# Designing a minibinder against a DUF3467 protein

A histidine sits on a β-strand of the DUF3467 domain-containing protein from a Marinimicrobia bacterium, offering a partner both backbone hydrogen bonds and a ring to pack against. A 92-residue minibinder was modelled against the site around it.

Target sequence: MEEKGQMKQLKIEIPKEVAEGKYSNFTVISHSPAEFVIDFARIMPGQNQAVVQTRVILTPIHAKTLLLTLMDNINKFEQKFGEIRIPEKEMNIPFSPDNELPN

Starting binder: SREVRPLTARYNLETRRVRIDGIERFSPDEALAIVLAVKAVGASQVERGRMIEIAHFAVAGVLYVLPITMRPARRDADGRRFFPMDVEIERL

The binder's third strand paired with target I29 and H31. Its first helix covered target F26 and V28 and reached R55, while two binder arginines formed salt bridges with target E35. Every structure and outcome here came from computational prediction, with nothing measured at the bench. Each mutant was compared with the parent sequence, meaning the best design up to that point.

## I52P and E53F

Changing I to P at position 52 and E to F at position 53 improved predicted binding. In the loop before the binder's third strand, P52 kept only the H31 contact, where isoleucine had also covered target S30 and S32. E53 had merely grazed target H31, but F53 hydrogen-bonded to it through the backbone and packed against H31, S32 and P33. Aromatic packing and a stiffer loop could each have helped. Both substitutions entered the parent sequence.

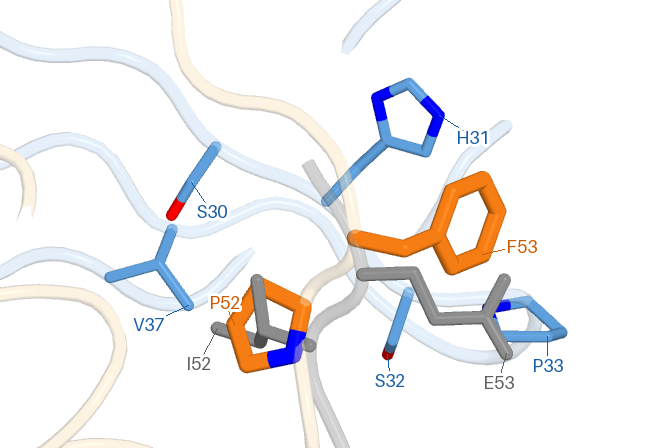
I52P and E53F near target S30, H31, S32 and P33, with old side chains gray, new ones orange and target residues blue. Each close-up shows one of several predicted models, with close polar atoms joined by dashes; some don't hold up in repeat predictions, and the text doesn't count them.

## I23Q and A55L

With I to Q at position 23 and A to L at position 55, the modelled interaction got much weaker. Binder I23 had packed against target F95 from a loop, and A55, on the pairing strand, had lain lightly against target V28, I29 and S30. The mutant could not be placed reliably, so lost hydrophobic contact and crowding by leucine were only possible causes.

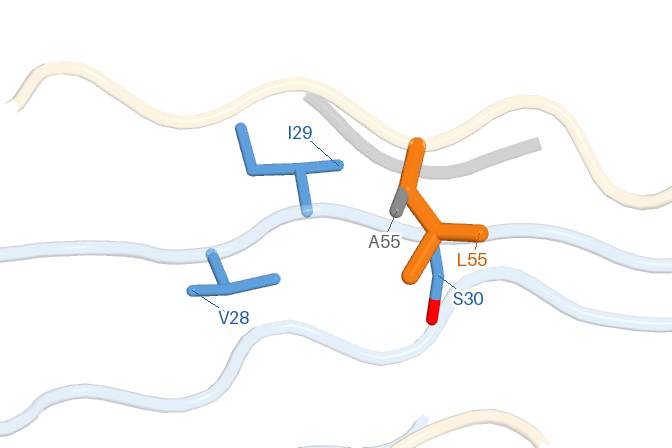
A55L overlaid on the parent's pose, beside target V28, I29 and S30.

## V59L

The substitution of V to L at position 59 was predicted to be beneficial and was kept. Either side chain only brushed target F26 from the third strand. Elsewhere, binder V18 gained a backbone hydrogen bond with target N103, and binder L32 traded target I93 for Q49. The local contacts did not explain the gain.

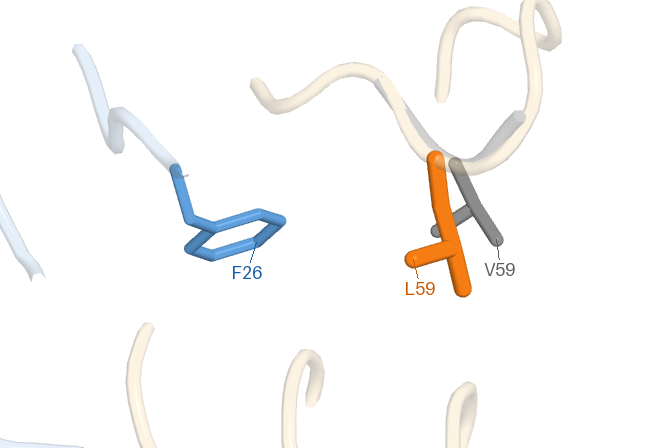
V59L beside target F26.

## H56S and A60G

The modelled interaction got stronger with H to S at position 56 and A to G at position 60. Binder S56 preserved the strand's backbone hydrogen bond with target I29. In the following loop, A60 had packed on target K89, whereas G60 only skimmed P87 through E90. Binder V18 also lost its backbone pairing with target N103. The contacts offered no clear reason for the improvement, and both substitutions were carried forward.

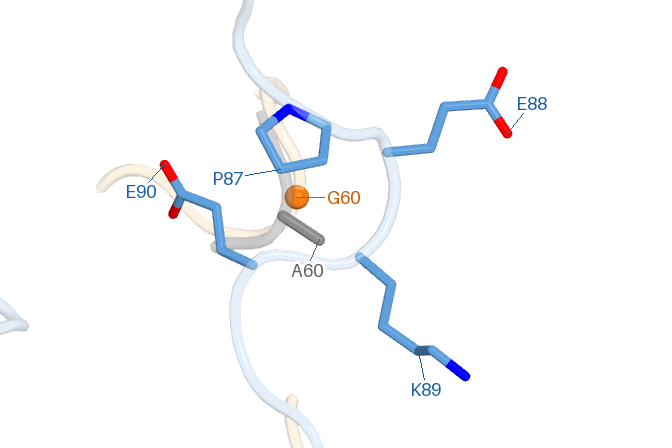
A60G beside target P87, E88, K89 and E90.

## V18Q and A40R

Combining V to Q at position 18 with A to R at position 40 sharply reduced predicted binding. On the binder's second strand, Q18 bonded to the backbone of target L101, where valine had reached N103. On the helix, R40 kept alanine's backbone bond to target R55 and added packing on D39 and V52, but brought its positive charge close to R55. Repulsion may have contributed, and binder R48 and R50 also lost some packing. The parent sequence stayed.

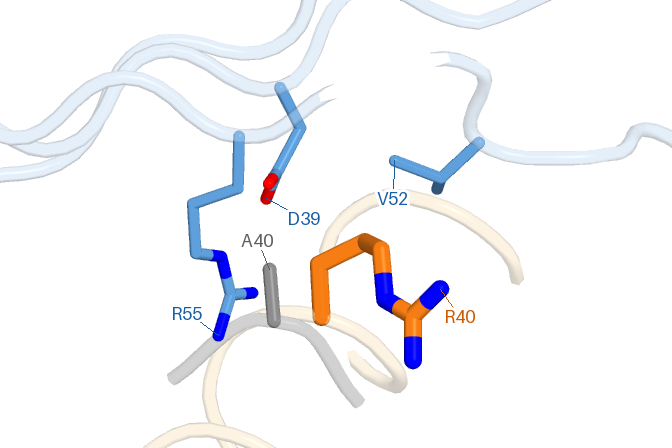
A40R among target D39, V52 and R55.

## S44M

On its own, S to M at position 44 was predicted to be strongly deleterious. The serine, on the binder's first helix, had hydrogen-bonded to target R55. Methionine gave up that bond and packed against target V37 instead. This suggested that a small polar group suited the spot far better than a long hydrophobic one.

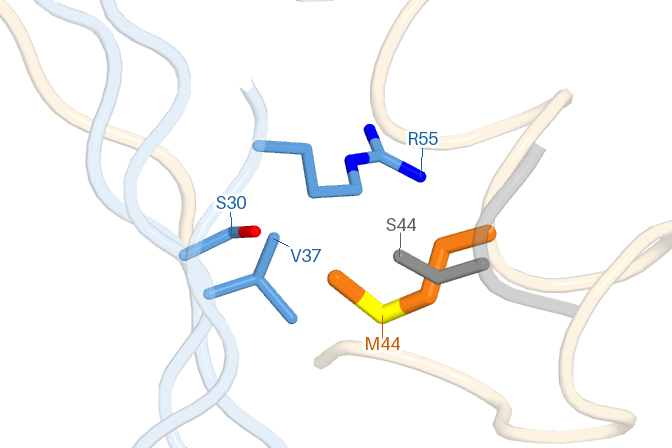
S44M near target S30, V37 and R55.

## A40M

Predicted binding was essentially unchanged by A to M at position 40. Like arginine, methionine packed on target D39 and V52 and kept the backbone bond to R55, but it carried no charge. A long, flexible side chain apparently fitted here, though the extra contact earned nothing. Alanine was retained.

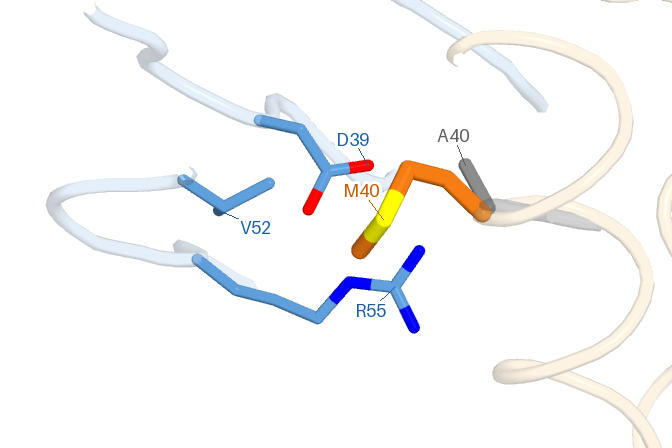
A40M among target D39, V52 and R55.

## A37V and A40Y

Two helix substitutions, A to V at position 37 and A to Y at position 40, were expected to hurt badly. Binder V37 packed on target V28, which alanine had hardly reached. Y40 lost the backbone bond to target R55 and only grazed it and D39. Binder L36 came off target V28, and binder R48 moved near the like-charged R55. The added bulk may have displaced the helix, and neither substitution was kept.

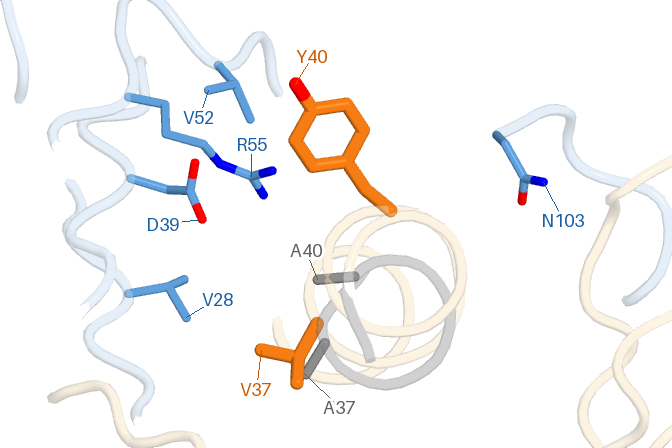
A37V and A40Y near target V28, D39, V52 and R55, with the parent overlaid on the mutant's pose.

## P28F and K39Y

A mutant with P to F at position 28 and K to Y at position 39 had a much weaker modelled interaction and was discarded. On the binder's helix, F28 packed against target F95 as proline had, while neither residue at position 39 made steady contact. The binder's pose shifted, but the contacts did not reveal why the cost was so large.

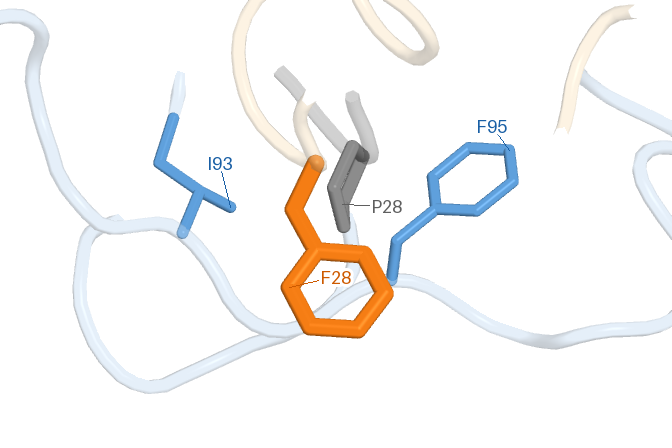
P28F beside target I93 and F95.

## A40S

Changing A to S at position 40 was predicted to be neutral. Serine added a hydrogen bond to target D39 and kept the backbone bond to R55. The new bond may simply have offset the cost of taking polar groups out of water. The parent sequence kept its alanine.

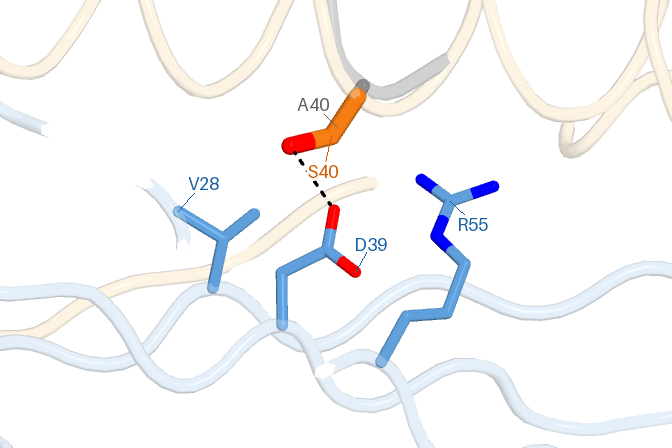
A40S near target V28, D39 and R55.

## P52D and S56D

Predicted binding fell steeply with P to D at position 52 and S to D at position 56. Binder P52 had packed on target S30 and H31, but D52 made only glancing contact with H31 through P33. D56 kept the backbone bond with target I29. Nearby, binder R48 lost its salt bridge with target E35. Added negative charge may have disturbed this acidic part of the site, and the pair was dropped.

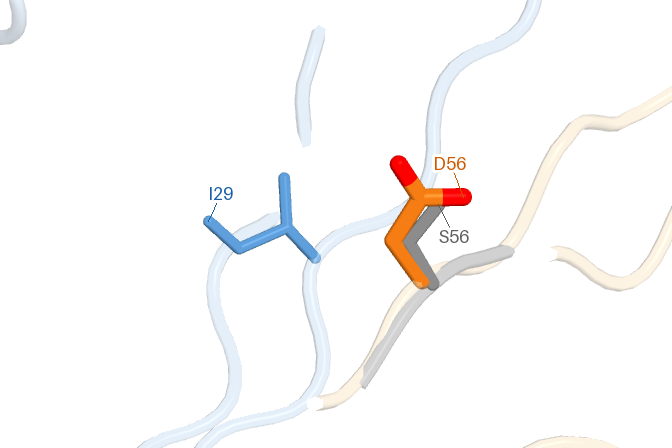
S56D beside target I29.

## A55G and L59G

Introducing A to G at position 55 and L to G at position 59 was predicted to be highly deleterious. Both parent residues had touched the target only lightly, A55 at V28 through S30 and L59 at F26, E90 and M91. No trustworthy pose emerged for the mutant. Glycine favors β-structure poorly, so two of them may have loosened the pairing strand.

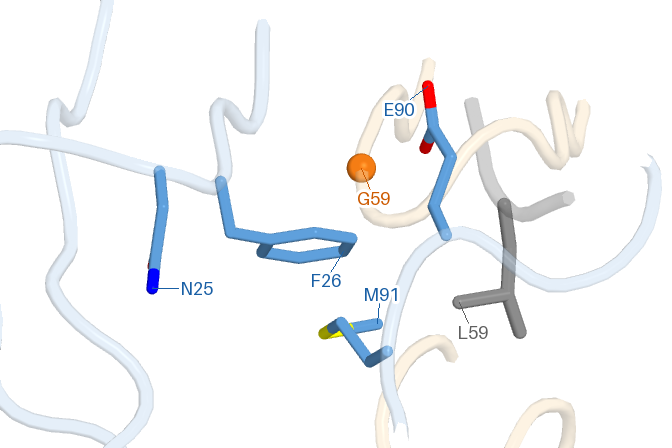
L59G overlaid on the parent's pose, near target N25, F26, E90 and M91.

## A37I and G61T

The modelled interaction got weaker with A to I at position 37 and G to T at position 61. Binder I37 packed on target V28 and loop residue T61 on target I86, where the smaller residues had made little contact. However, binder F57 lost its own packing on V28. Isoleucine may have crowded it out, though threonine's share was unknown. Neither was adopted.

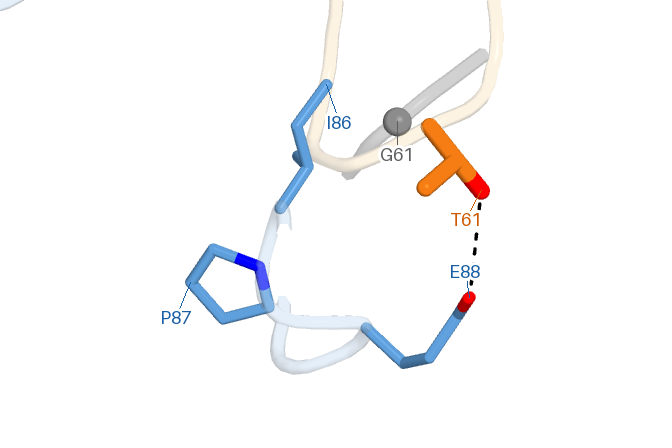
G61T beside target I86, P87 and E88.

## A31L and R48Q

Together, A to L at position 31 and R to Q at position 48 were expected to hurt. On the binder's helix, A31 had brushed target L101, and leucine found no steady partner. R48 had formed a salt bridge with target E35 and packed on E35 and I57, while Q48 managed only a hydrogen bond to E35. Losing the charge pair was the likelier cause, and the parent sequence stood.

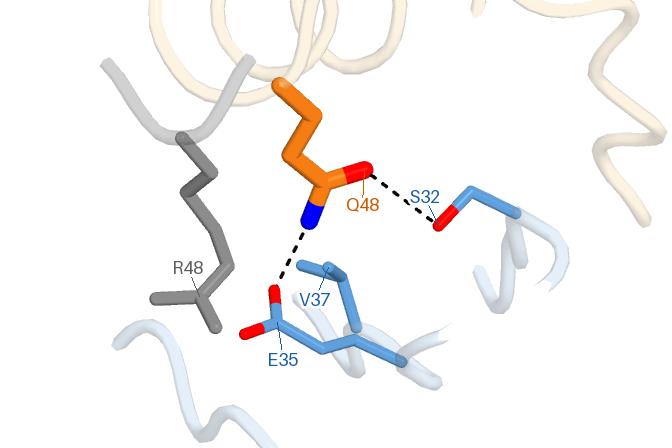
R48Q near target S32, E35 and V37, with the parent overlaid on the mutant's pose.

## G60Y

The substitution of G to Y at position 60 left predicted binding about the same. Tyrosine packed on target K89, where glycine had skimmed the loop. This binder position appeared to tolerate very different sizes, and glycine remained.

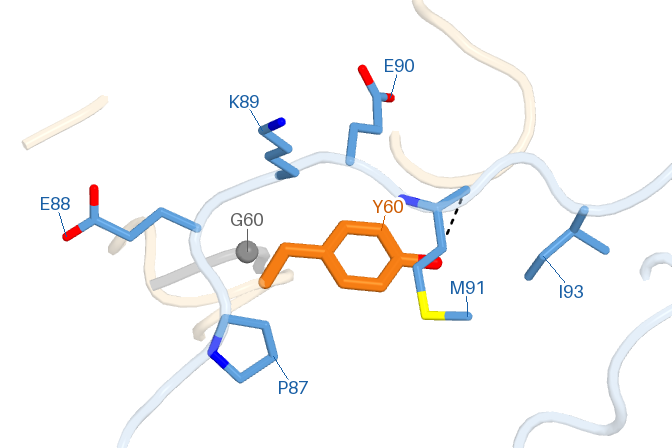
G60Y beside the target loop from P87 to I93.

## L36Y and I54M

Pairing L to Y at position 36 with I to M at position 54 greatly reduced predicted binding. Binder Y36 kept leucine's contacts with target F26 and V28 and added D39, A41 and V52, while binder L32 lost target A50. M54 held the same backbone bond and packing with target H31 as isoleucine. Tyrosine may have overfilled the space under the helix, or methionine may have supported the strand less well. Both were left out.

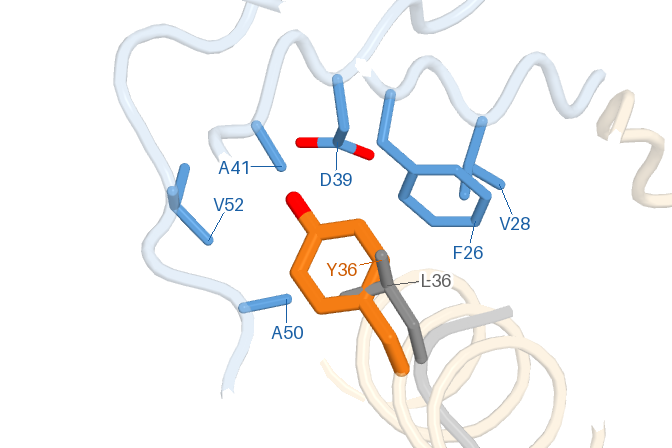
L36Y among target F26, V28, D39, A41, A50 and V52.

## What this target wants

The best design carried I52P, E53F, H56S, V59L and A60G. Its modelled interface was confident, and its predicted binding was far better than the starting binder's.

Final binder: SREVRPLTARYNLETRRVRIDGIERFSPDEALAIVLAVKAVGASQVERGRMPFIASFALGGVLYVLPITMRPARRDADGRRFFPMDVEIERL

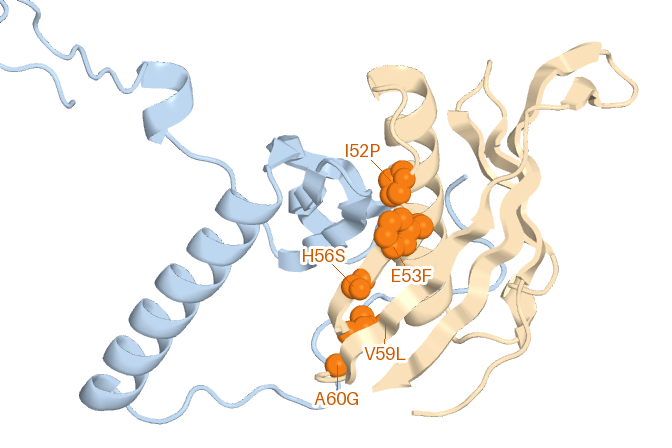
The final complex, with the target pale blue, the binder pale orange and side chains that differ from the start as orange spheres.

The predictions favored an intact binder strand, with the backbone of positions 53, 54 and 56 paired to target H31 and I29. Proline at 52 and phenylalanine at 53 suited the surface around target H31, and leucine was preferred to valine at 59. Binder L32, L36 and F57 supplied hydrophobic packing, the latter two over target F26 and V28. The favored polar contacts were a small hydrogen-bonding residue at 44 for target R55 and arginines at 48 and 50 for target E35.

Binder position 40 accepted alanine, serine or methionine, and position 60 accepted glycine or tyrosine. The clearest thing to avoid was methionine in place of S44. Paired substitutions also argued, less directly, against arginine or tyrosine at 40, extra bulk at 36 and 37, aspartates at 52 and 56, glycines in the pairing strand and replacing A55. Added contacts alone were a poor guide to predicted binding.